Q: What are the two sequences?

A: The target is a response regulatory domain-containing protein from Flavobacterium, possibly just one domain of it: MGAKHHIIVYDTTKGFSSFVKKHFGKTYPIATCTSKKKFSAAQFKSYTICFFIVNDISDLLNLVRLNTLEIPVVVGAASQILDSKIDYVKNERMFALDFSQSKEALLLQLQHYLQVLP

The starting binder is a nanobody: QVQLVESGGGLVQAGGSLRLSCAVSGRTDIILLTGWFRQAPGKEREFVAGITWSRGRTYVADSAKGRFTISRDNAKNSVYLQMDSLKPEDTALYYCAAGLILNLFTVDRPSQYDYWGQGTQVTVSS

The predicted pose of the binder on its target:
Amino acid sequence: MGAKHHIIVYDTTKGFSSFVKKHFGKTYPIATCTSKKKFSAAQFKSYTICFFIVNDISDLLNLVRLNTLEIPVVVGAASQILDSKIDYVKNERMFALDFSQSKEALLLQLQHYLQVLP
Amino acid sequence: QVQLVESGGGLVQAGGSLRLSCAVSGRTDIILLTGWFRQAPGKEREFVAGITWSRGRTYVADSAKGRFTISRDNAKNSVYLQMDSLKPEDTALYYCAAGLILNLFTVDRPSQYDYWGQGTQVTVSS
């Protein structure tokens, strides 16, 4: 399988990473980072796209540490308060997920990002 | 596929108000961002305002701040641009646009938008 992307998913609650593996795991190689303790920004450099879920404030700190990545980072926030704080981290490589829509719409968002991002 | 139809343009005197509407139809479940752009003759298409589809966060160009307000009606799948204190330099063809990606740094770039309406003319006389 000649996959366009090698995906890394940051999600400390594991639900989103399971969802991504279920729907995209046959198409793309997928790695996960589910532990803040094991987080290393250097780990992310070897992938082509990052899906990053912010579940609390400490996840924002790790998102900031990814600010120098050369790959697209697609960011989702668990709450509206956390979503507003992502604005302070934004750069041209960071894209947003809309978590307030259905799972079907979320799947289409992810599929579209995988198709259009380098 | 997504379709956008603008309405509400017209002729108005300086200092007046207009409300533009954009009816969005088709696969609205894939839209992350909508916005208004304008283009005067001989000029490039210019960002006016944007709004995120579900959470409704708004972005307004500096030239429109304090005068224009973007809003969305979820029940009607419609996006609105309320334009107050209109000036002759606001005269342009106004386009509604929708994007399937959302980069918060580049909401003002036409390249972020995948679908475009045909435009509605706004003419502001002095």

Numbering runs sequentially along each chain, without an antibody scheme. All structures and binding outcomes here are computational estimates, not measurements.

Q: Where does the nanobody sit?

A: Its CDR3 lies along the target's strand from Met94 to Ala96, between the loop bearing Glu92 and the helix bearing His112 and Tyr113. CDR1 meets that helix too, while CDR2 reaches the target's Asp83, Asp87, Asp98 and Gln101. Each candidate is compared with the reference, the best design so far.

Q: What comes of changing the binder's tyrosine 59 to asparagine?

A: It is expected to reduce affinity. This CDR2 tyrosine only grazes the target's Asp87, and asparagine makes no lasting contact, probably because it is too short. Tyr59 stays.

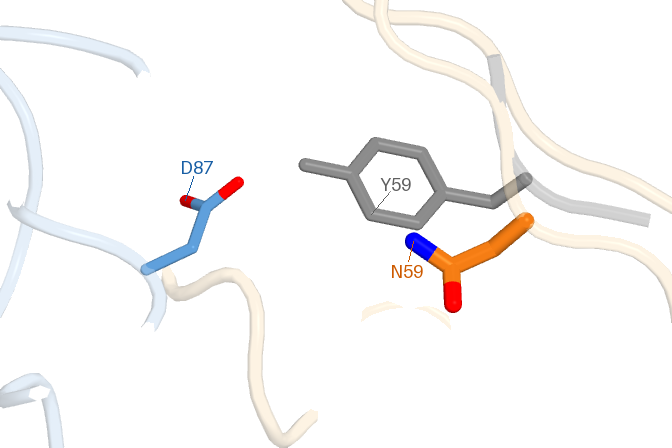
Tyrosine 59 to asparagine beside the target's Asp87, with the old side chain gray, the new one orange and target residues blue. In every panel, a dashed line is a polar contact in that particular model; the description keeps to bonds found in a majority of the models.

Q: What about aspartate 29 to tyrosine in CDR1, with asparagine 103 to tyrosine and leucine 104 to tyrosine in CDR3?

A: The candidate is predicted to bind worse and is dropped. In the reference, Asp29 skims the target, Asn103 hydrogen-bonds to the backbone of the target's Glu92 and Met94, and Leu104 rests on its Lys90. The candidate cannot be placed reliably, so crowding by the rings is only a guess.

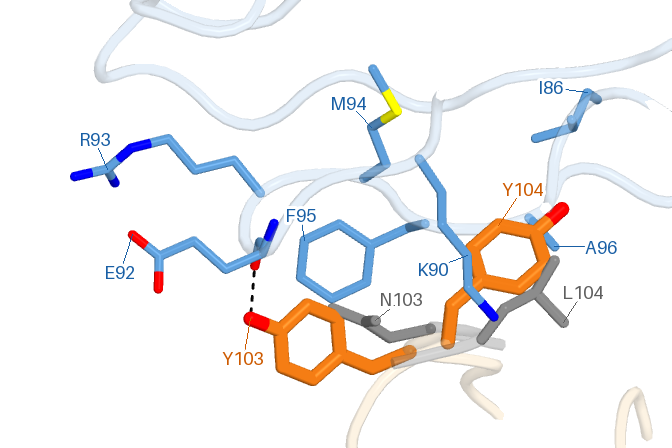
Asparagine 103 and leucine 104, each to tyrosine, near the target's Lys90, Glu92, Met94 and Phe95.

Q: And leucine 32 to asparagine with leucine 102 to glutamate?

A: That is a large predicted loss, and both leucines stay. Leu32 in CDR1 lies against the target's Gln109 and Tyr113. Leu102 in CDR3 packs on the target's Ala96, and its backbone hydrogen-bonds to Ala96 and Tyr113. No dependable pose emerges, but burying polar groups where leucines sat could be costly.

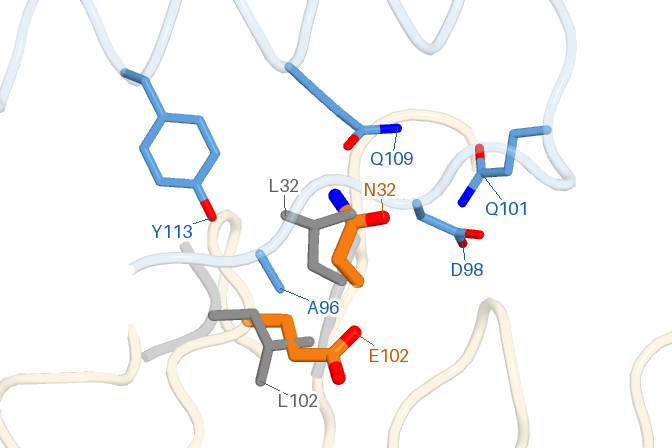
Leucine 32 to asparagine and leucine 102 to glutamate, overlaid on the earlier pose near the target's Ala96, Gln109 and Tyr113.

Q: How does leucine 102 to phenylalanine fare?

A: It is predicted to be harmful and is not kept. The pose is too uncertain to show what becomes of the contacts with the target's Ala96 and Tyr113. Phenylalanine is still hydrophobic, so shape may matter here.

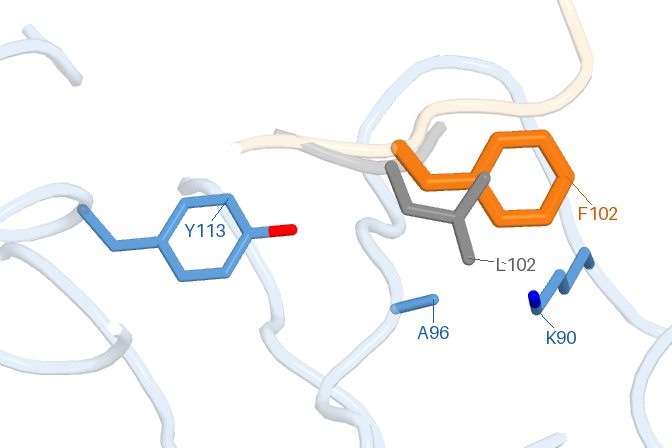
Leucine 102 to phenylalanine near the target's Lys90, Ala96 and Tyr113.

Q: What does phenylalanine 105 to alanine do in CDR3?

A: It is expected to enhance affinity greatly, and this becomes the reference. Alanine touches the target's Asn91 and Glu92 just as phenylalanine does, and the binder's Thr106 now reaches Glu92 too. Shedding a bulky ring plausibly lets CDR3 settle against this polar loop.

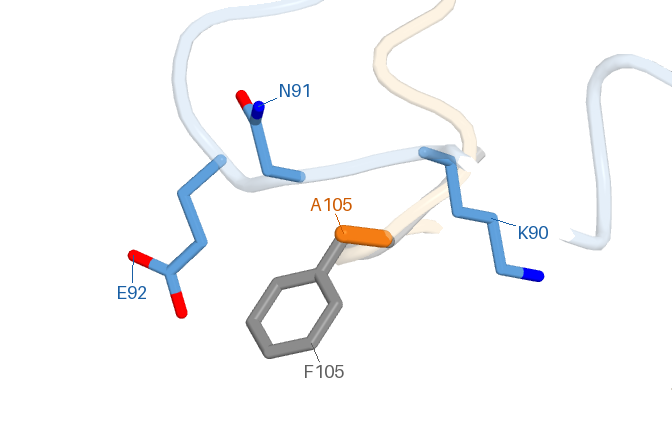
Phenylalanine 105 to alanine beside the target's Lys90, Asn91 and Glu92.

Q: On that reference, what about leucine 102 to phenylalanine with arginine 109 to asparagine?

A: The pair is predicted to destabilize the complex, so neither is kept. Phe102 preserves leucine's contacts, but Asn109 in CDR3 gives up the salt bridge to the target's Glu92, and the binder's Asn103 and Thr106 stop packing there. Either substitution could be responsible.

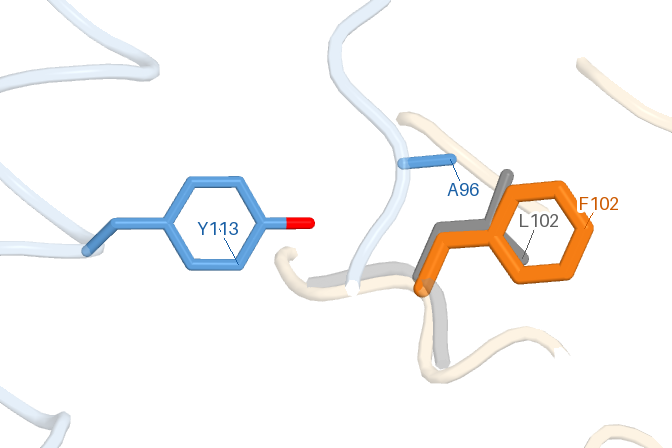
Leucine 102 to phenylalanine against the target's Ala96 and Tyr113.

Q: And leucine 32 to isoleucine with asparagine 103 to arginine?

A: This candidate is predicted to bind worse, leaving the reference unchanged. Residue 32 shifts from the target's Gln109 and Tyr113 to its Ala96, Leu97 and Asp98. Arg103 retains a hydrogen bond to the target's Glu92 backbone and contact with Phe95, but no longer packs against Glu92. Leaving the helix may be part of the cost.

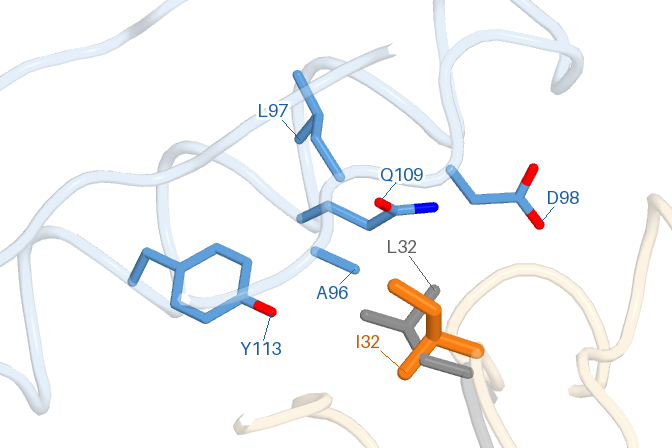
Leucine 32 to isoleucine among the target's Ala96, Leu97, Asp98, Gln109 and Tyr113.

Q: What happens with leucine 102 to isoleucine?

A: It is expected to reduce affinity, so leucine remains. The contacts with the target's Ala96 and Tyr113 are unchanged and do not explain the result. Branching nearer the backbone might fit less comfortably.

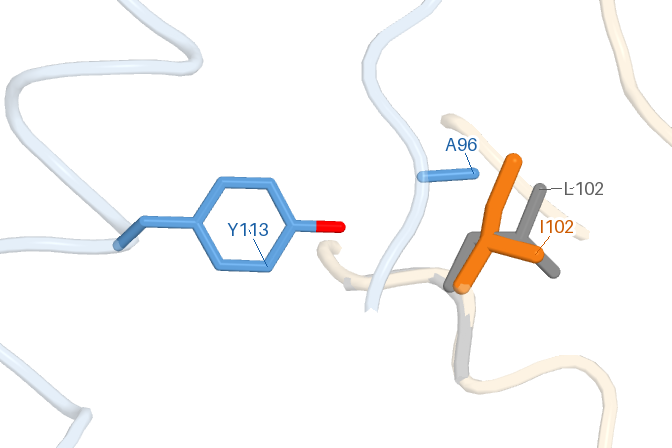
Leucine 102 to isoleucine beside the target's Ala96 and Tyr113.

Q: In CDR1, what about isoleucine 30 to valine with isoleucine 31 to glutamine?

A: Together they are predicted to be very harmful and are discarded. Val30 still meets the target's Leu108, while Gln31 loses a faint contact with its Gln101. In CDR2, Ser54, Arg55 and Tyr59 lose hydrogen bonds to the target's Gln101, Ala77 and Asp87, respectively. The isoleucines may help position the neighboring loop.

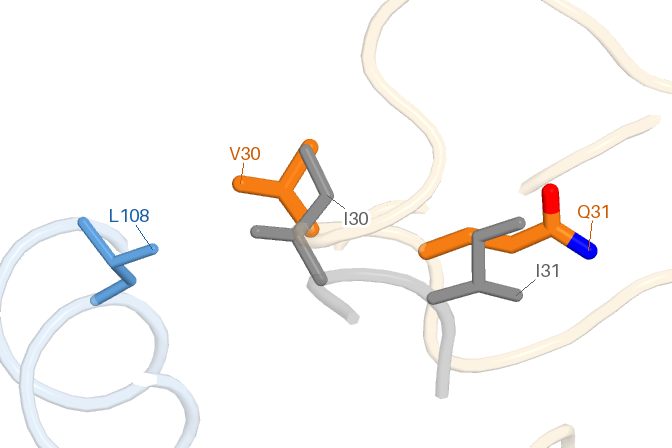
Isoleucine 30 to valine and isoleucine 31 to glutamine near the target's Leu108.

Q: What does asparagine 103 to arginine do alone?

A: It is predicted to be harmless, with no clear gain, so the reference stands. Arginine stays on the target's Phe95, but this residue, Thr106 and Arg109 all lose contacts with the target's Glu92. The binder's Leu104 gains packing and a backbone hydrogen bond with the target's Met94, which may compensate.

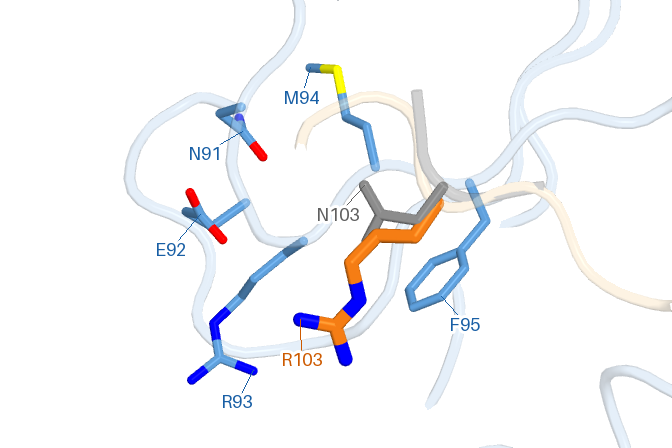
Asparagine 103 to arginine near the target's Glu92, Met94 and Phe95.

Q: And aspartate 29 to histidine, leucine 32 to methionine and alanine 105 to glycine?

A: The predicted loss is large, and none is kept. His29 is as peripheral as aspartate. Met32 trades the target's Tyr113 for Leu97 and Asp98, and Gly105 only brushes its Asn91 and Glu92. Glycine may remove useful packing and loosen CDR3, though its share cannot be separated.

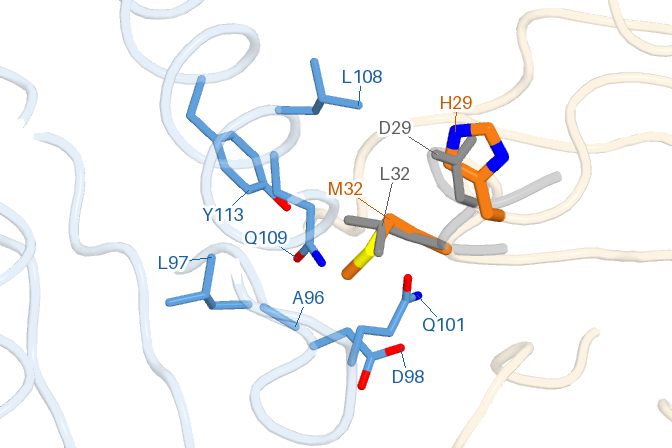
Aspartate 29 to histidine and leucine 32 to methionine near the target's Asp98, Leu108, Gln109 and Tyr113.

Q: How about serine 54 to lysine with leucine 102 to phenylalanine?

A: A predicted loss follows, and the reference holds. In CDR2, serine's hydrogen bonds to the target's Asp98 and Gln101 give way to simple packing by lysine, despite its complementary charge to Asp98. Phe102 keeps leucine's contacts, but it is predicted to be harmful alone, so lysine need not be the cause.

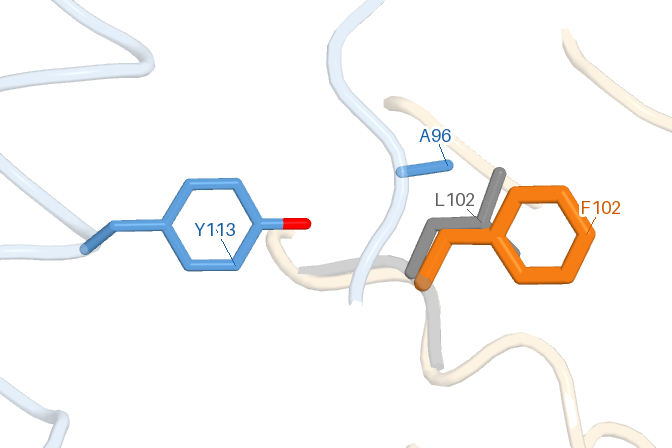
Leucine 102 to phenylalanine next to the target's Ala96 and Tyr113.

Q: What about serine 54 to glycine, leucine 100 to isoleucine and leucine 104 to alanine?

A: These are expected to reduce affinity sharply and are set aside. Gly54 lacks the hydroxyl that bonds to the target's Asp98 and Gln101. Ile100 in CDR3 slips off the target's His112, and Ala104 loses packing on its Ala96 and a backbone hydrogen bond to Lys90. Each loss could contribute.

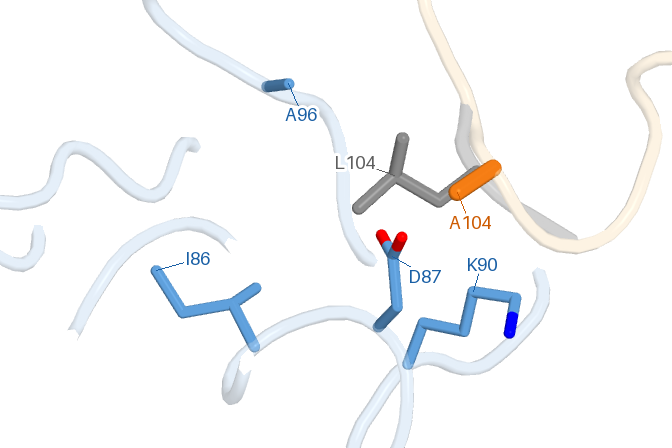
Leucine 104 to alanine near the target's Ile86, Asp87, Lys90 and Ala96.

Q: And leucine 100 to arginine, isoleucine 101 to threonine and asparagine 103 to arginine, all in CDR3?

A: The trio is predicted to stabilize the complex and becomes the reference. Arg100 packs on the target's His112, as leucine does. Thr101 keeps isoleucine's contact with the target's Tyr113, adds Phe95, and hydrogen-bonds to His112. With Arg103 against the target's Phe95, the binder's Leu104 again pairs with Met94. Arg103 alone is predicted to be neutral, which suggests a role for the other substitutions without separating them.

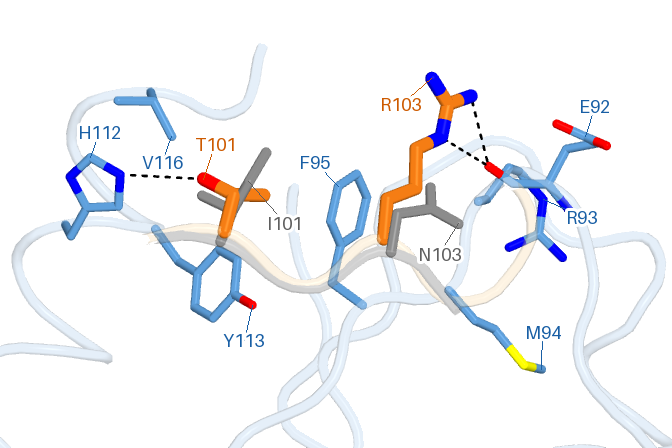
Isoleucine 101 to threonine and asparagine 103 to arginine near the target's Glu92, Phe95, His112 and Tyr113.

Q: What comes of leucine 32 to isoleucine with leucine 33 to phenylalanine?

A: This candidate is predicted to bind better and takes over as the reference. Ile32 exchanges the target's Tyr113 for Asp98 while keeping Gln109. Neither residue at 33 steadily touches the target, and some CDR2 contacts disappear, so contacts do not explain the gain. Phe33 might reshape CDR1 from within. Since Ile32 also appears in an earlier predicted loss, its value may depend on its surroundings.

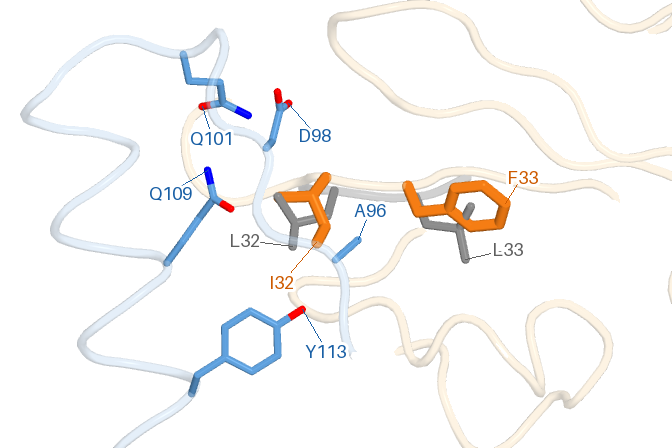
Leucine 32 to isoleucine and leucine 33 to phenylalanine, shown with the target's Asp98, Gln109 and Tyr113.

Q: What about isoleucine 32 to phenylalanine, tyrosine 59 to phenylalanine and leucine 104 to tyrosine?

A: They are predicted to destabilize the complex severely and are not adopted. Phe32 loses the target's Asp98, as does the binder's Ser54. Phe59 lacks the hydroxyl with which tyrosine now bonds to the target's Asp87. Tyr104 stays on the target's strand but swaps Lys90 for Ile86. The lost hydrogen bonds offer a plausible explanation.

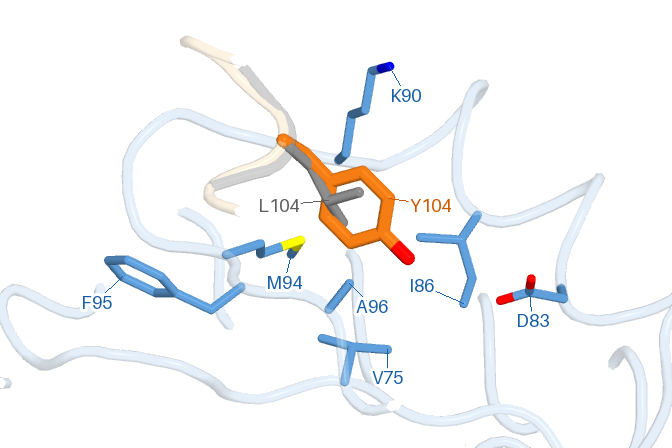
Leucine 104 to tyrosine among the target's Ile86, Lys90, Met94, Phe95 and Ala96.

Q: And aspartate 29 to tyrosine with arginine 100 to glutamate?

A: The result is a large predicted loss, so the reference stays. Tyr29 gains packing on the target's Ala105 and Leu108, and Glu100 adds a hydrogen bond to its His112. However, the binder's Arg55 loses its salt bridge to the target's Asp83, and Ile32 leaves Asp98. New local contacts may come at the expense of the wider fit.

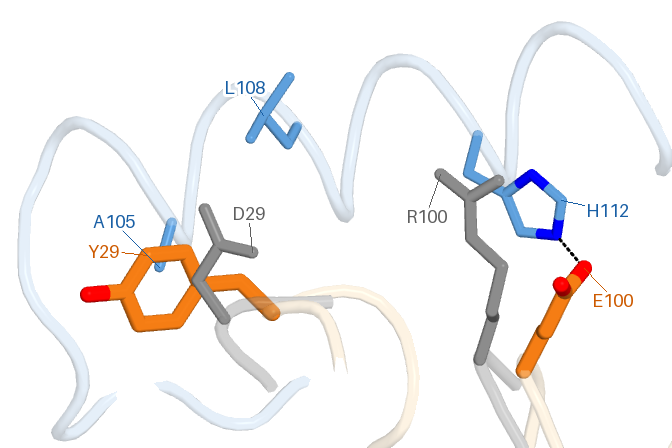
Aspartate 29 to tyrosine and arginine 100 to glutamate near the target's Ala105, Leu108 and His112.

Q: Which design comes out best?

A: The one carrying Ile32, Phe33, Arg100, Thr101, Arg103 and Ala105. It has a confidently modelled interface and is predicted to bind far better than the start: QVQLVESGGGLVQAGGSLRLSCAVSGRTDIIIFTGWFRQAPGKEREFVAGITWSRGRTYVADSAKGRFTISRDNAKNSVYLQMDSLKPEDTALYYCAAGRTLRLATVDRPSQYDYWGQGTQVTVSS

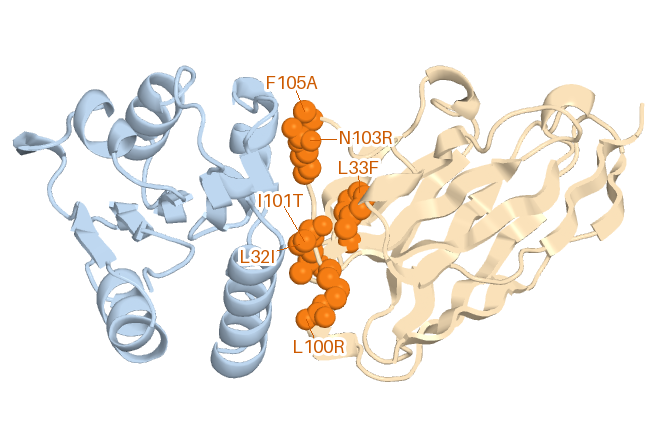
The final complex, with the target pale blue, the binder pale orange and side chains differing from the start as orange spheres.

Q: What does this target want from a binder?

A: The predictions favor a CDR3 whose backbone pairs with the target's Met94 and Ala96, with leucines at binder positions 102 and 104. They favor alanine over phenylalanine at 105, beside the target's Glu92, the clearest gain from a lone substitution. Arg100, Thr101 and Arg103 are favored as a group, lying against the target's His112, Tyr113 and Phe95.

In CDR2, the modelled interface relies on partners for the target's aspartates: Arg55 for Asp83, Arg57 and the Tyr59 hydroxyl for Asp87, and the Ser54 hydroxyl for Asp98. In CDR1, the predictions favor retaining the isoleucines at 30 and 31 and pairing Ile32 with Phe33.

They argue against phenylalanine or isoleucine at 102 and asparagine at 59. More tentatively, because the substitutions come in combinations, they disfavor tyrosine at 29 or 104, glutamate at 100 or 102, glycine at 105, and loss of the CDR2 hydroxyls.